# Shaping a helical minibinder for a phage terminase subunit

A cysteine, the only one in the target sequence, sat on a helix amid the leucines, tyrosines and charged side chains of the binding site. The target was a P27 family phage terminase small subunit from Paenibacillaceae, and the binder was a 65-residue miniprotein that met it with two helices.

The target sequence: MAIAVGPTREERIKREFNRLKRLLKELPKEKLQAAEGMIERAAFMAITLKELEEDINWKGTVEMFTQGEMTYERKRPAVEIYNTTMKNYAAACKQLTDLIPGGVPKPEGQDAFQVIMGRK

The starting binder: DDDDDDDDDEDDREMEQFFDITEEFLLRQLRRTPKNSPEYQEYRENLQILREMRRSWEAIRRRRQ

Computed backbone of the complex, before any changes:
Amino acid sequence: MAIAVGPTREERIKREFNRLKRLLKELPKEKLQAAEGMIERAAFMAITLKELEEDINWKGTVEMFTQGEMTYERKRPAVEIYNTTMKNYAAACKQLTDLIPGGVPKPEGQDAFQVIMGRK
Amino acid sequence: DDDDDDDDDEDDREMEQFFDITEEFLLRQLRRTPKNSPEYQEYRENLQILREMRRSWEAIRRRRQ
């Protein structure tokens, strides 16, 4: 019998996609269906961020690079990809949360403070 | 206590865990990065972005209460 392996990347993305859909369940069905593409993009980026964080935690943010006889430190490409992915993930999340009627309080005013402090 | 909220609670906990793990990661990078470096500024920007995302998702969670 084949030895079971852990979840594939695609399986983790699908699990995250379904979780995000559940978190957005108050959207009307038509809006949720229309948002599925963005939800899938967000799920993909969330998994990518987790992977890059593990990679950076393990390998660090710099690597030794040899060009000719010279060896020097350079920033690993994973760091740049992580920073870009974070910004794209935030943009996708904002588009999703903006769909909620009466949705996310603006950062100014008492409403933002009350949402944060009124957690029960 | 009531079981009708169990799936929502788990999804909310996983989202909170995602933000907690990512915030701890960014704080760790800030501690190991010189404050005058461009990398430090990038991590600070990501931390601000993450905290804004957390606030947005917490507002959605509160609406389900």
């Amino acid at each position: 019998m084949a030895i079971a392996v852990g979840p594939t990347r695609e399986e983790r993305i699908k699990r995250e996609f379904n979780r995000l859909k559940r978190l957005l369940k108050e959207l009307p069905k038509e809006k949720l269906q229309a948002a599925e593409g963005m939800i899938e993009r967000a799920a993909f980026m969330a998994i990518t961020l987790k992977e890059l964080e593990e990679d950076i935690n393990w390998k660090g943010t710099v690597e030794m690079f040899t060009q000719g006889e010279m060896t020097y430190e350079r920033k690993r490409p994973a760091v740049e990809i992580y920073n870009t992915t974070m910004k794209n993930y935030a943009a996708a999340c904002k588009q999703l949360t903006d769909l909620i009627p009466g949705g996310v309080p603006k950062p100014e005013g008492q409403d933002a403070f009350q949402v944060i402090m009124g957690r029960k | 206590d009531d079981d009708d909220d169990d799936d929502d609670d788990e999804d909310d906990r996983e989202m909170e865990q995602f933000f907690d793990i990512t915030e701890e990661f960014l704080l760790r990078q800030l501690r190991r990065t010189p404050k005058n470096s461009p990398e430090y500024q990038e991590y600070r920007e990501n931390l601000q972005i993450l905290r804004e995302m957390r606030r947005s998702w917490e507002a959605i969670r509160r609406r389900r209460q």

Every structure and every effect on binding described here was predicted by computer, not measured. Each step applied one or two edits to the template, meaning the best binder found up to that point.

## The middle of the second helix

Step 1 changed the binder's Asn46 to Ala and Ser56 to Leu, and predicted affinity was much lower. Asn46 had hydrogen-bonded to the target's Asn83 and rested against its Met86. Alanine could not make that bond and only grazed the methionine, while Leu56 touched target Thr97 as the serine had. Either the lost bond or the added bulk might have been responsible, and neither edit was kept.

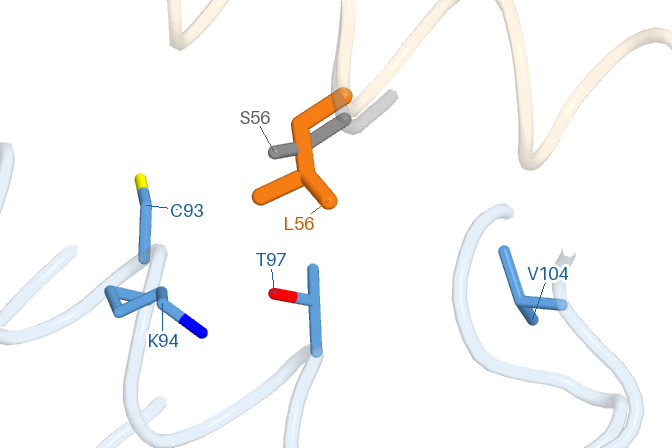
Ser56 to Leu, with the old side chain in gray, the new one in orange, and target residues Cys93, Lys94, Thr97 and Val104 in blue. Dashes in these pictures mark polar contacts in a single prediction; the description keeps to bonds found in a majority of the models.

In step 2, Asn46 to Ser, computed binding went up. Serine preserved both the hydrogen bond to target Asn83 and the contact with Met86. Nearby, the binder's Glu39 reached target Thr61 and Lys75, and its Glu42 formed a salt bridge with that lysine. A shorter polar side chain may have let this stretch of helix settle more comfortably. This design became the template.

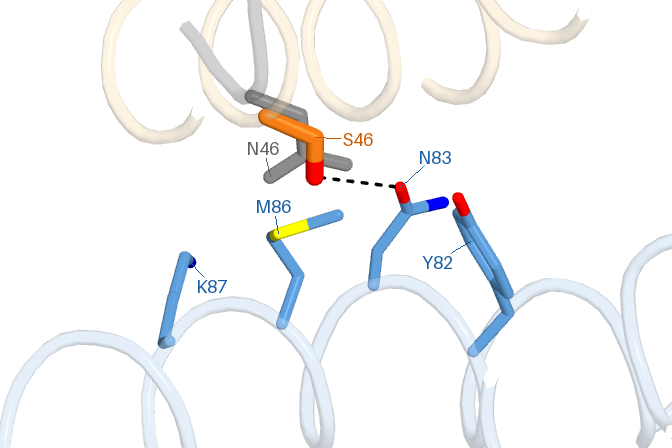
Asn46 to Ser, beside the target's Tyr82, Asn83, Met86 and Lys87.

Step 3, Ile49 to Lys, sent computed binding far down. The isoleucine had lain against the target's Met86 and Lys87, and with lysine the binder could no longer be placed reliably. There were thus no new contacts to read, but a positive charge beside target Lys87 was a plausible cause. The template kept its isoleucine.

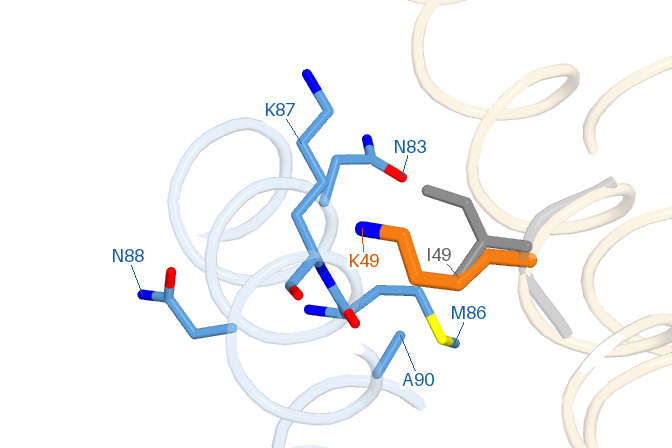
Ile49 to Lys, overlaid on the template's pose near target Asn83, Met86, Lys87 and Ala90.

Step 4 paired Met53 to Ala with Arg63 to Ala, and predicted affinity was higher. Met53 had touched the target's Tyr89, Ala90 and Cys93, and alanine retained the first two. Near the end of the helix, position 63 exchanged a salt bridge to target Glu26 and a hydrogen bond to the Pro101 backbone for contact with Ile100. The binder's Phe18, Phe19 and Ser56 also picked up target Ala46, Tyr89 and Cys93, respectively. Small, helix-favoring alanines may have allowed a closer fit, though neither edit could be credited alone. Both entered the template.

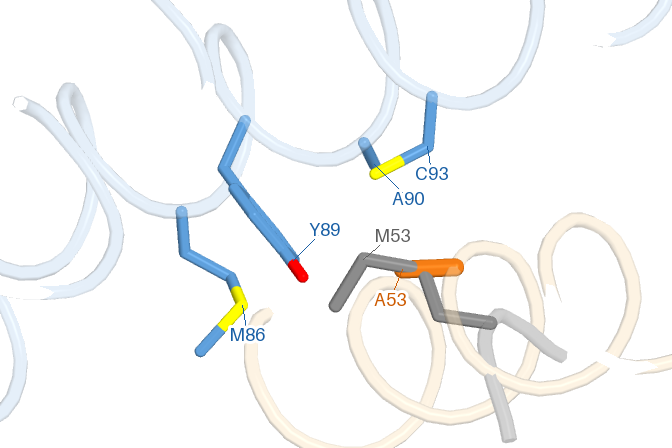
Met53 to Ala, facing the target's Met86, Tyr89, Ala90 and Cys93.

## The first helix and the face opposite the cysteine

For step 5, the edits were Asp11 to Asn and Ala53 to Glu, and computed binding fell sharply. On the binder's first helix, Asp11 had made a salt bridge with target Arg22 and a backbone hydrogen bond with Arg19. The variant had no dependable placement. One edit removed the charge facing those arginines, while the other put a charge against the target's largely nonpolar Tyr89 and Ala90, so either could have done the damage.

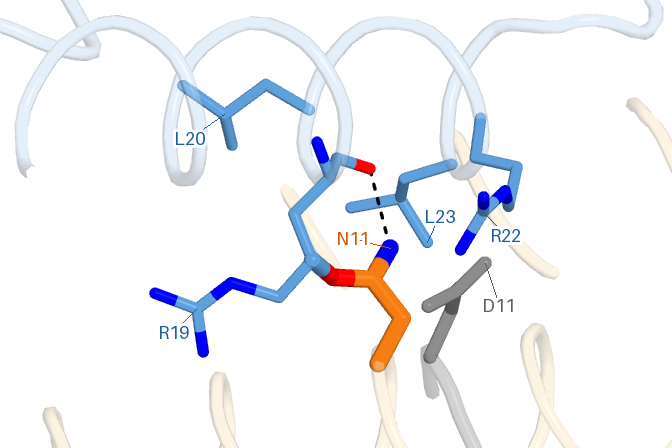
Asp11 to Asn, among target residues Arg19, Leu20, Arg22 and Leu23.

Step 6 combined Asp11 to Tyr with Arg55 to Lys, giving far lower predicted affinity. Again the binder's position was uncertain. Its Arg55 had held no stable contact with the target, so suspicion fell on the loss of the aspartate's salt bridge to target Arg22. That remained an inference, because Asp11 was never edited alone.

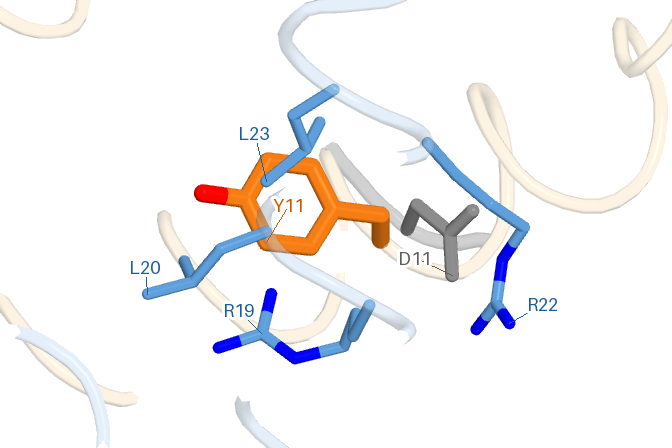
Asp11 to Tyr, superimposed on the template's pose by the target's Arg19, Arg22 and Leu23.

With Phe25 to His and Arg64 to Pro in step 7, computed binding dropped steeply. Phe25, on the first helix, had nestled among the target's Glu53, Ile56, Asn57 and Tyr82, and Arg64 had leaned on target Glu26. No trustworthy arrangement emerged for the variant. Histidine offered a smaller, more polar ring, and proline may have disturbed the end of the second helix.

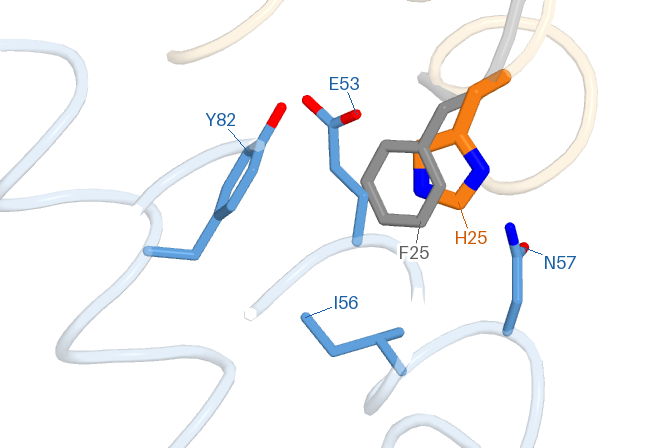
Phe25 to His, laid onto the template's pose with target Glu53, Ile56, Asn57 and Tyr82.

Step 8 changed Ser46 to Val and Ala53 to Met, and predicted affinity was much lower. Valine touched the target's Asn83 and Met86 but lacked serine's hydrogen bond. Methionine reached beyond target Tyr89 and Ala90 to Cys93 and Phe113. The binder shifted, and its Phe18 and Phe19 lost the contacts gained in step 4. Extra bulk at one or both positions may have pushed it out of its earlier fit.

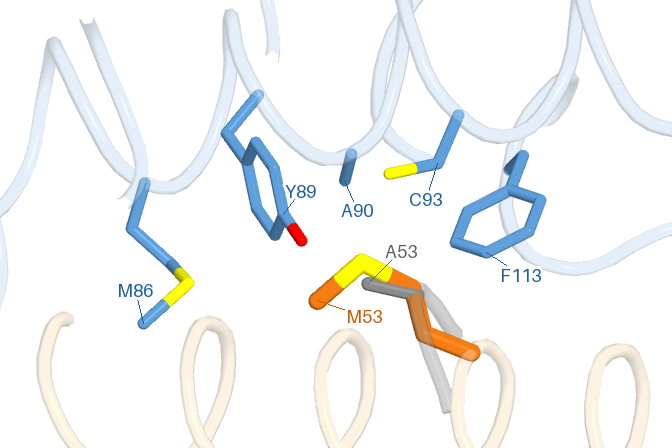
Ala53 to Met, shown with the target's Tyr89, Ala90, Cys93 and Phe113.

Asp12 to Ser and Phe25 to Leu made up step 9, in which computed binding went far down. Asp12 had only brushed target Leu23, whereas Phe25 had been well seated by target Ile56 and Tyr82. The variant could not be positioned with any certainty. Taken with step 7, this suggested a need for a large, nonpolar aromatic ring at position 25, although a second edit clouded both cases. The template was still that of step 4.

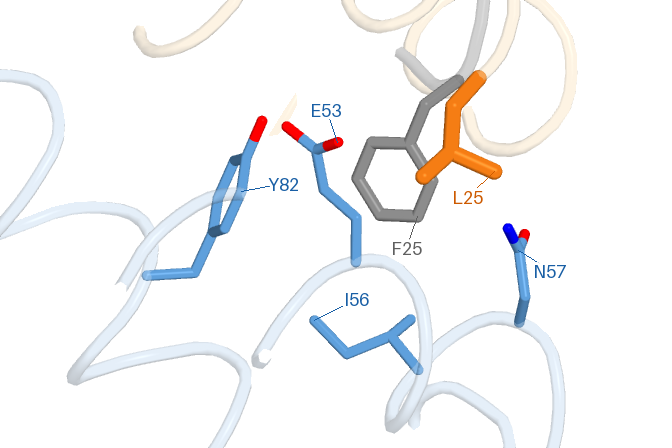
Phe25 to Leu, overlaid on the template's pose among target Glu53, Ile56, Asn57 and Tyr82.

Step 10 applied Ser56 to Leu alone, and predicted affinity was far lower. Serine had touched the target's Cys93, and leucine spread onto Lys94 and Thr97 as well. Elsewhere, however, the binder's Trp57 left target Leu96, its Glu39 left target Thr61, and its Gln29 lost a hydrogen bond to target Asn57. Leucine seemed to act as a wedge, adding contact locally at the expense of the wider fit. It was discarded, and the same effect could have contributed in step 1.

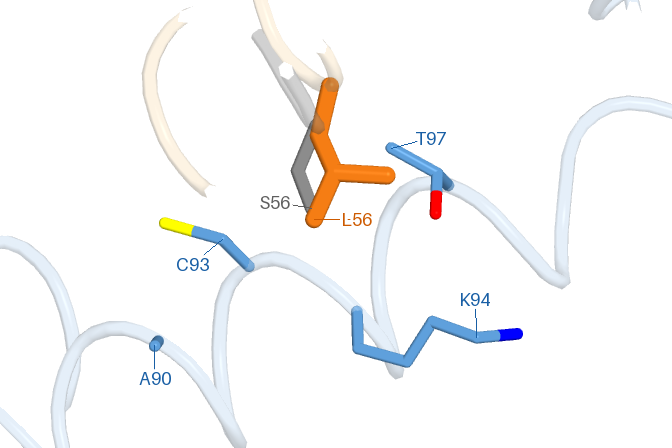
Ser56 to Leu, opposite the target's Ala90, Cys93, Lys94 and Thr97.

## The methionine patch and the rim

In step 11, Tyr43 to Phe came with Ile49 to Ala, and computed binding rose. Without its hydroxyl, the ring at 43 gave up a hydrogen bond to target Thr61 and lay against Val79 and Asn83. Ala49 stayed on target Met86 but released Lys87, which the binder's Glu45 now touched, and its Ser46 regained target Met86. Trimming these side chains perhaps improved the seating of the second helix, but their shares could not be separated. Both were carried into the template.

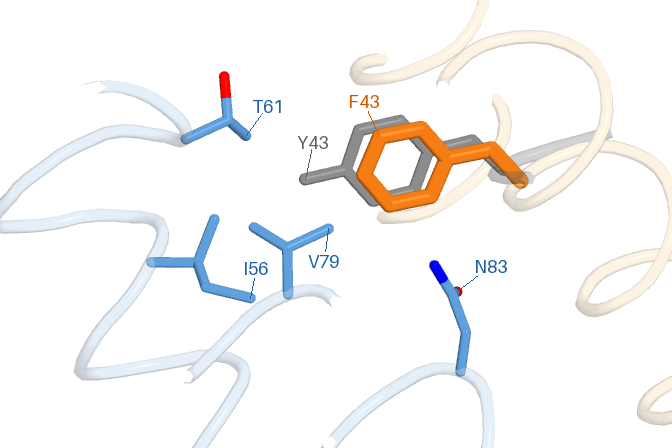
Tyr43 to Phe, near target residues Ile56, Thr61, Val79 and Asn83.

Step 12, Asp8 to Leu with Leu50 to Ser, left predicted affinity about the same. Leu8 replaced a salt bridge to target Lys25 with packing against Arg22, Leu23 and Lys25. The binder's Asp4 took over the bridge, which may have cushioned the change, and Ser50 still touched target Met86. The template stayed as it was.

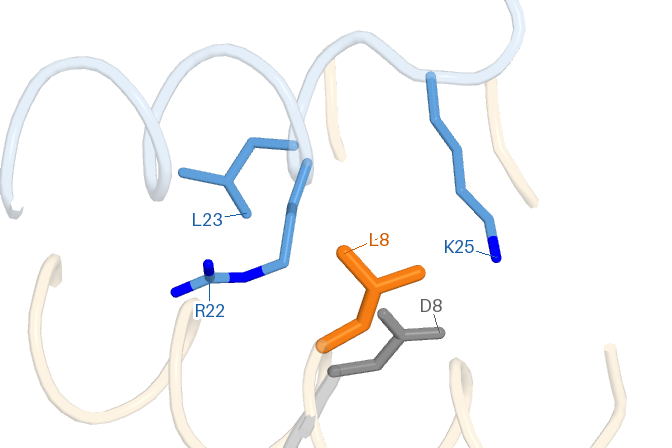
Asp8 to Leu, alongside the target's Arg22, Leu23 and Lys25.

Step 13 brought Ile21 to Asn and Ala49 to Trp, and computed binding hardly moved. Position 21 lost only a glancing contact with target Glu53. Tryptophan covered the target's Met86, Lys87 and Ala90, while the binder's Glu45 lost its salt bridge to that lysine. Gain and loss may have cancelled. Position 49 apparently had room for a large neutral side chain, but neither edit was adopted.

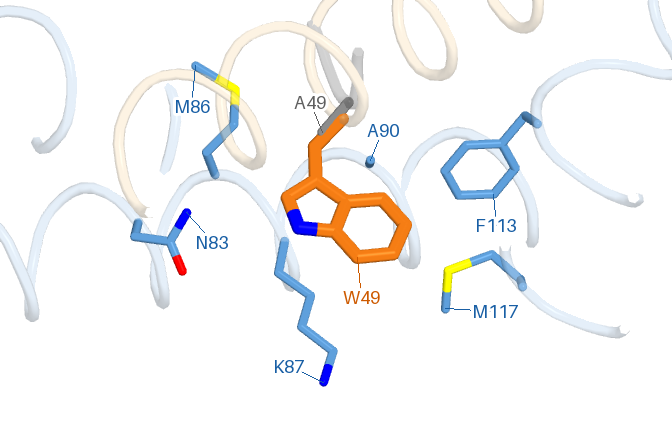
Ala49 to Trp, with target residues including Met86, Lys87, Ala90 and Phe113.

When step 14 made Leu50 to Ser by itself, predicted affinity was essentially unchanged. Serine touched target Met86 just as leucine had, and the binder's Ile60 slipped off target Ile100. As in step 12, the leucine's hydrophobic bulk appeared to add little, though it remained in the template.

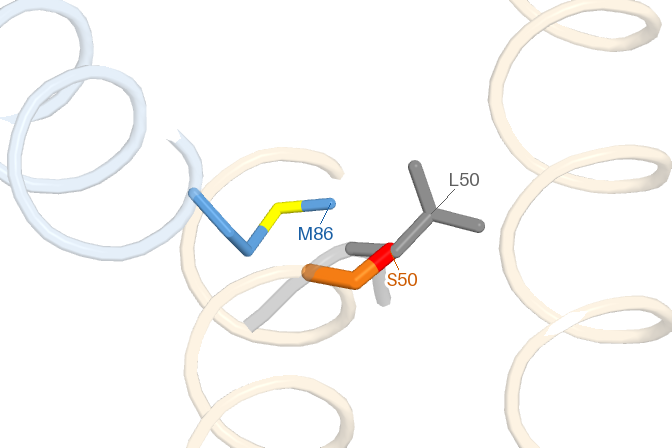
Leu50 to Ser, next to the target's Met86.

## The C-terminal stretch of the second helix

Step 15 joined Asp4 to Phe with Ile60 to Trp, and computed binding held roughly level. Asp4 had scarcely reached target Lys25, and phenylalanine found no lasting partner. Ile60 had sat among the target's Leu24, Leu96, Thr97 and Ile100. Tryptophan left Leu96, added Leu23, Glu26 and Leu27, and hydrogen-bonded to the Leu23 backbone. Contacts made by the binder's Ser56, Trp57 and Arg64 shifted or disappeared, possibly offsetting the larger footprint. The edits were not retained.

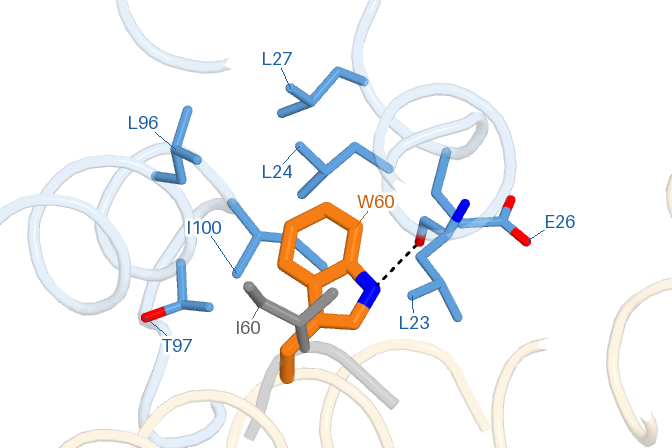
Ile60 to Trp, surrounded by target Leu23, Leu24, Glu26, Leu27, Leu96, Thr97 and Ile100.

Arg55 to Trp, in step 16, made no appreciable difference to predicted affinity. Where arginine had no consistent partner, tryptophan lay on the target's Val104 and Pro107. Those residues belonged to a stretch rich in glycine and proline outside the main site, where added contact may have been worth little. The template kept Arg55.

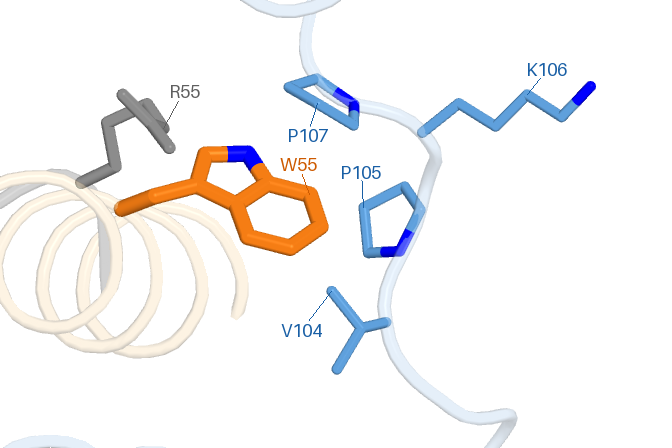
Arg55 to Trp, by the target's Val104, Pro105, Lys106 and Pro107.

Step 17 changed Ser56 to Ala, and computed binding stayed about where it was. Alanine touched target Cys93 as serine had, so the hydroxyl looked dispensable. Set beside the leucine of step 10, this pointed to small size as the requirement at position 56. Serine stayed.

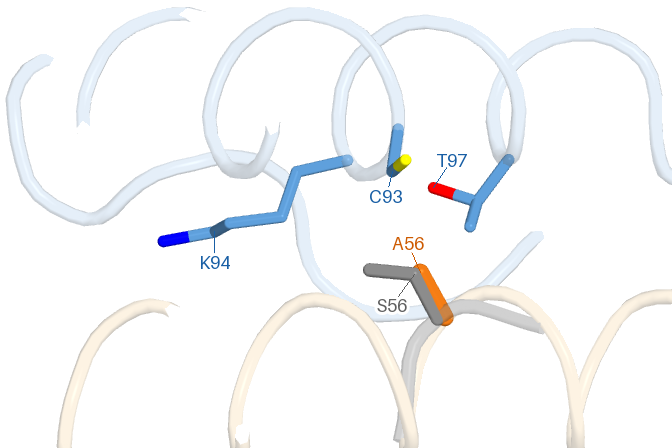
Ser56 to Ala, across from target Cys93, Lys94 and Thr97.

## The interface as a whole

The best design was the template from step 11, with a confidently modelled interface and far higher predicted affinity than the starting binder. It carried Tyr43 to Phe, Asn46 to Ser, Ile49 to Ala, Met53 to Ala and Arg63 to Ala. Every one made a side chain on the second helix smaller.

Its sequence: DDDDDDDDDEDDREMEQFFDITEEFLLRQLRRTPKNSPEYQEFRESLQALREARRSWEAIRRARQ

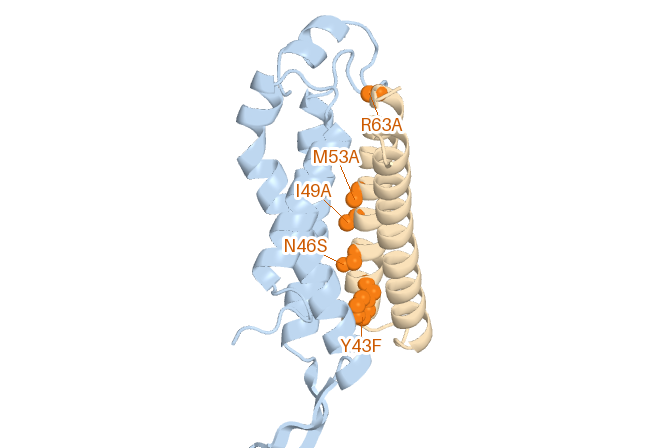
The whole final complex, with the target in pale blue, the binder in pale orange, and side chains that differ from the start as orange spheres.

On the binder's first helix, the predictions favored acidic residues followed by aromatic ones. Asp11 and Glu14 paired with the target's Arg22 and Arg19. The binder's Phe18 lay against target Ala46, Lys50 and Tyr89, and its Phe25 against target Ile56 and Tyr82. On the second helix, Trp57 and Ile60 supplied hydrophobic packing around the target's Leu24 and Leu96. Binder positions 14, 18 and 57 were never edited, so their importance rested on modelled contacts alone.

Along the target helix running from Asn83 to Cys93, the predictions favored small binder residues: a hydrogen-bonding serine at 46, alanine at 53, and serine or alanine at 56. Position 49 accepted neutral side chains of very different sizes. Phe43, Ala49, Ala53 and Ala63 earned their places only in pairs.

The clearest things to avoid were lysine at 49 and leucine at 56. Replacing Asp11 or Phe25, removing the hydrogen bond at 46, or putting charge or bulk at 53 also accompanied much lower predicted affinity, though always alongside another edit. Designs with tryptophan at 49, 55 or 60 touched more of the target with no computed gain. Overall, the predictions favored keeping the aromatic and acidic anchors while leaving the surface opposite the target's cysteine low and uncrowded.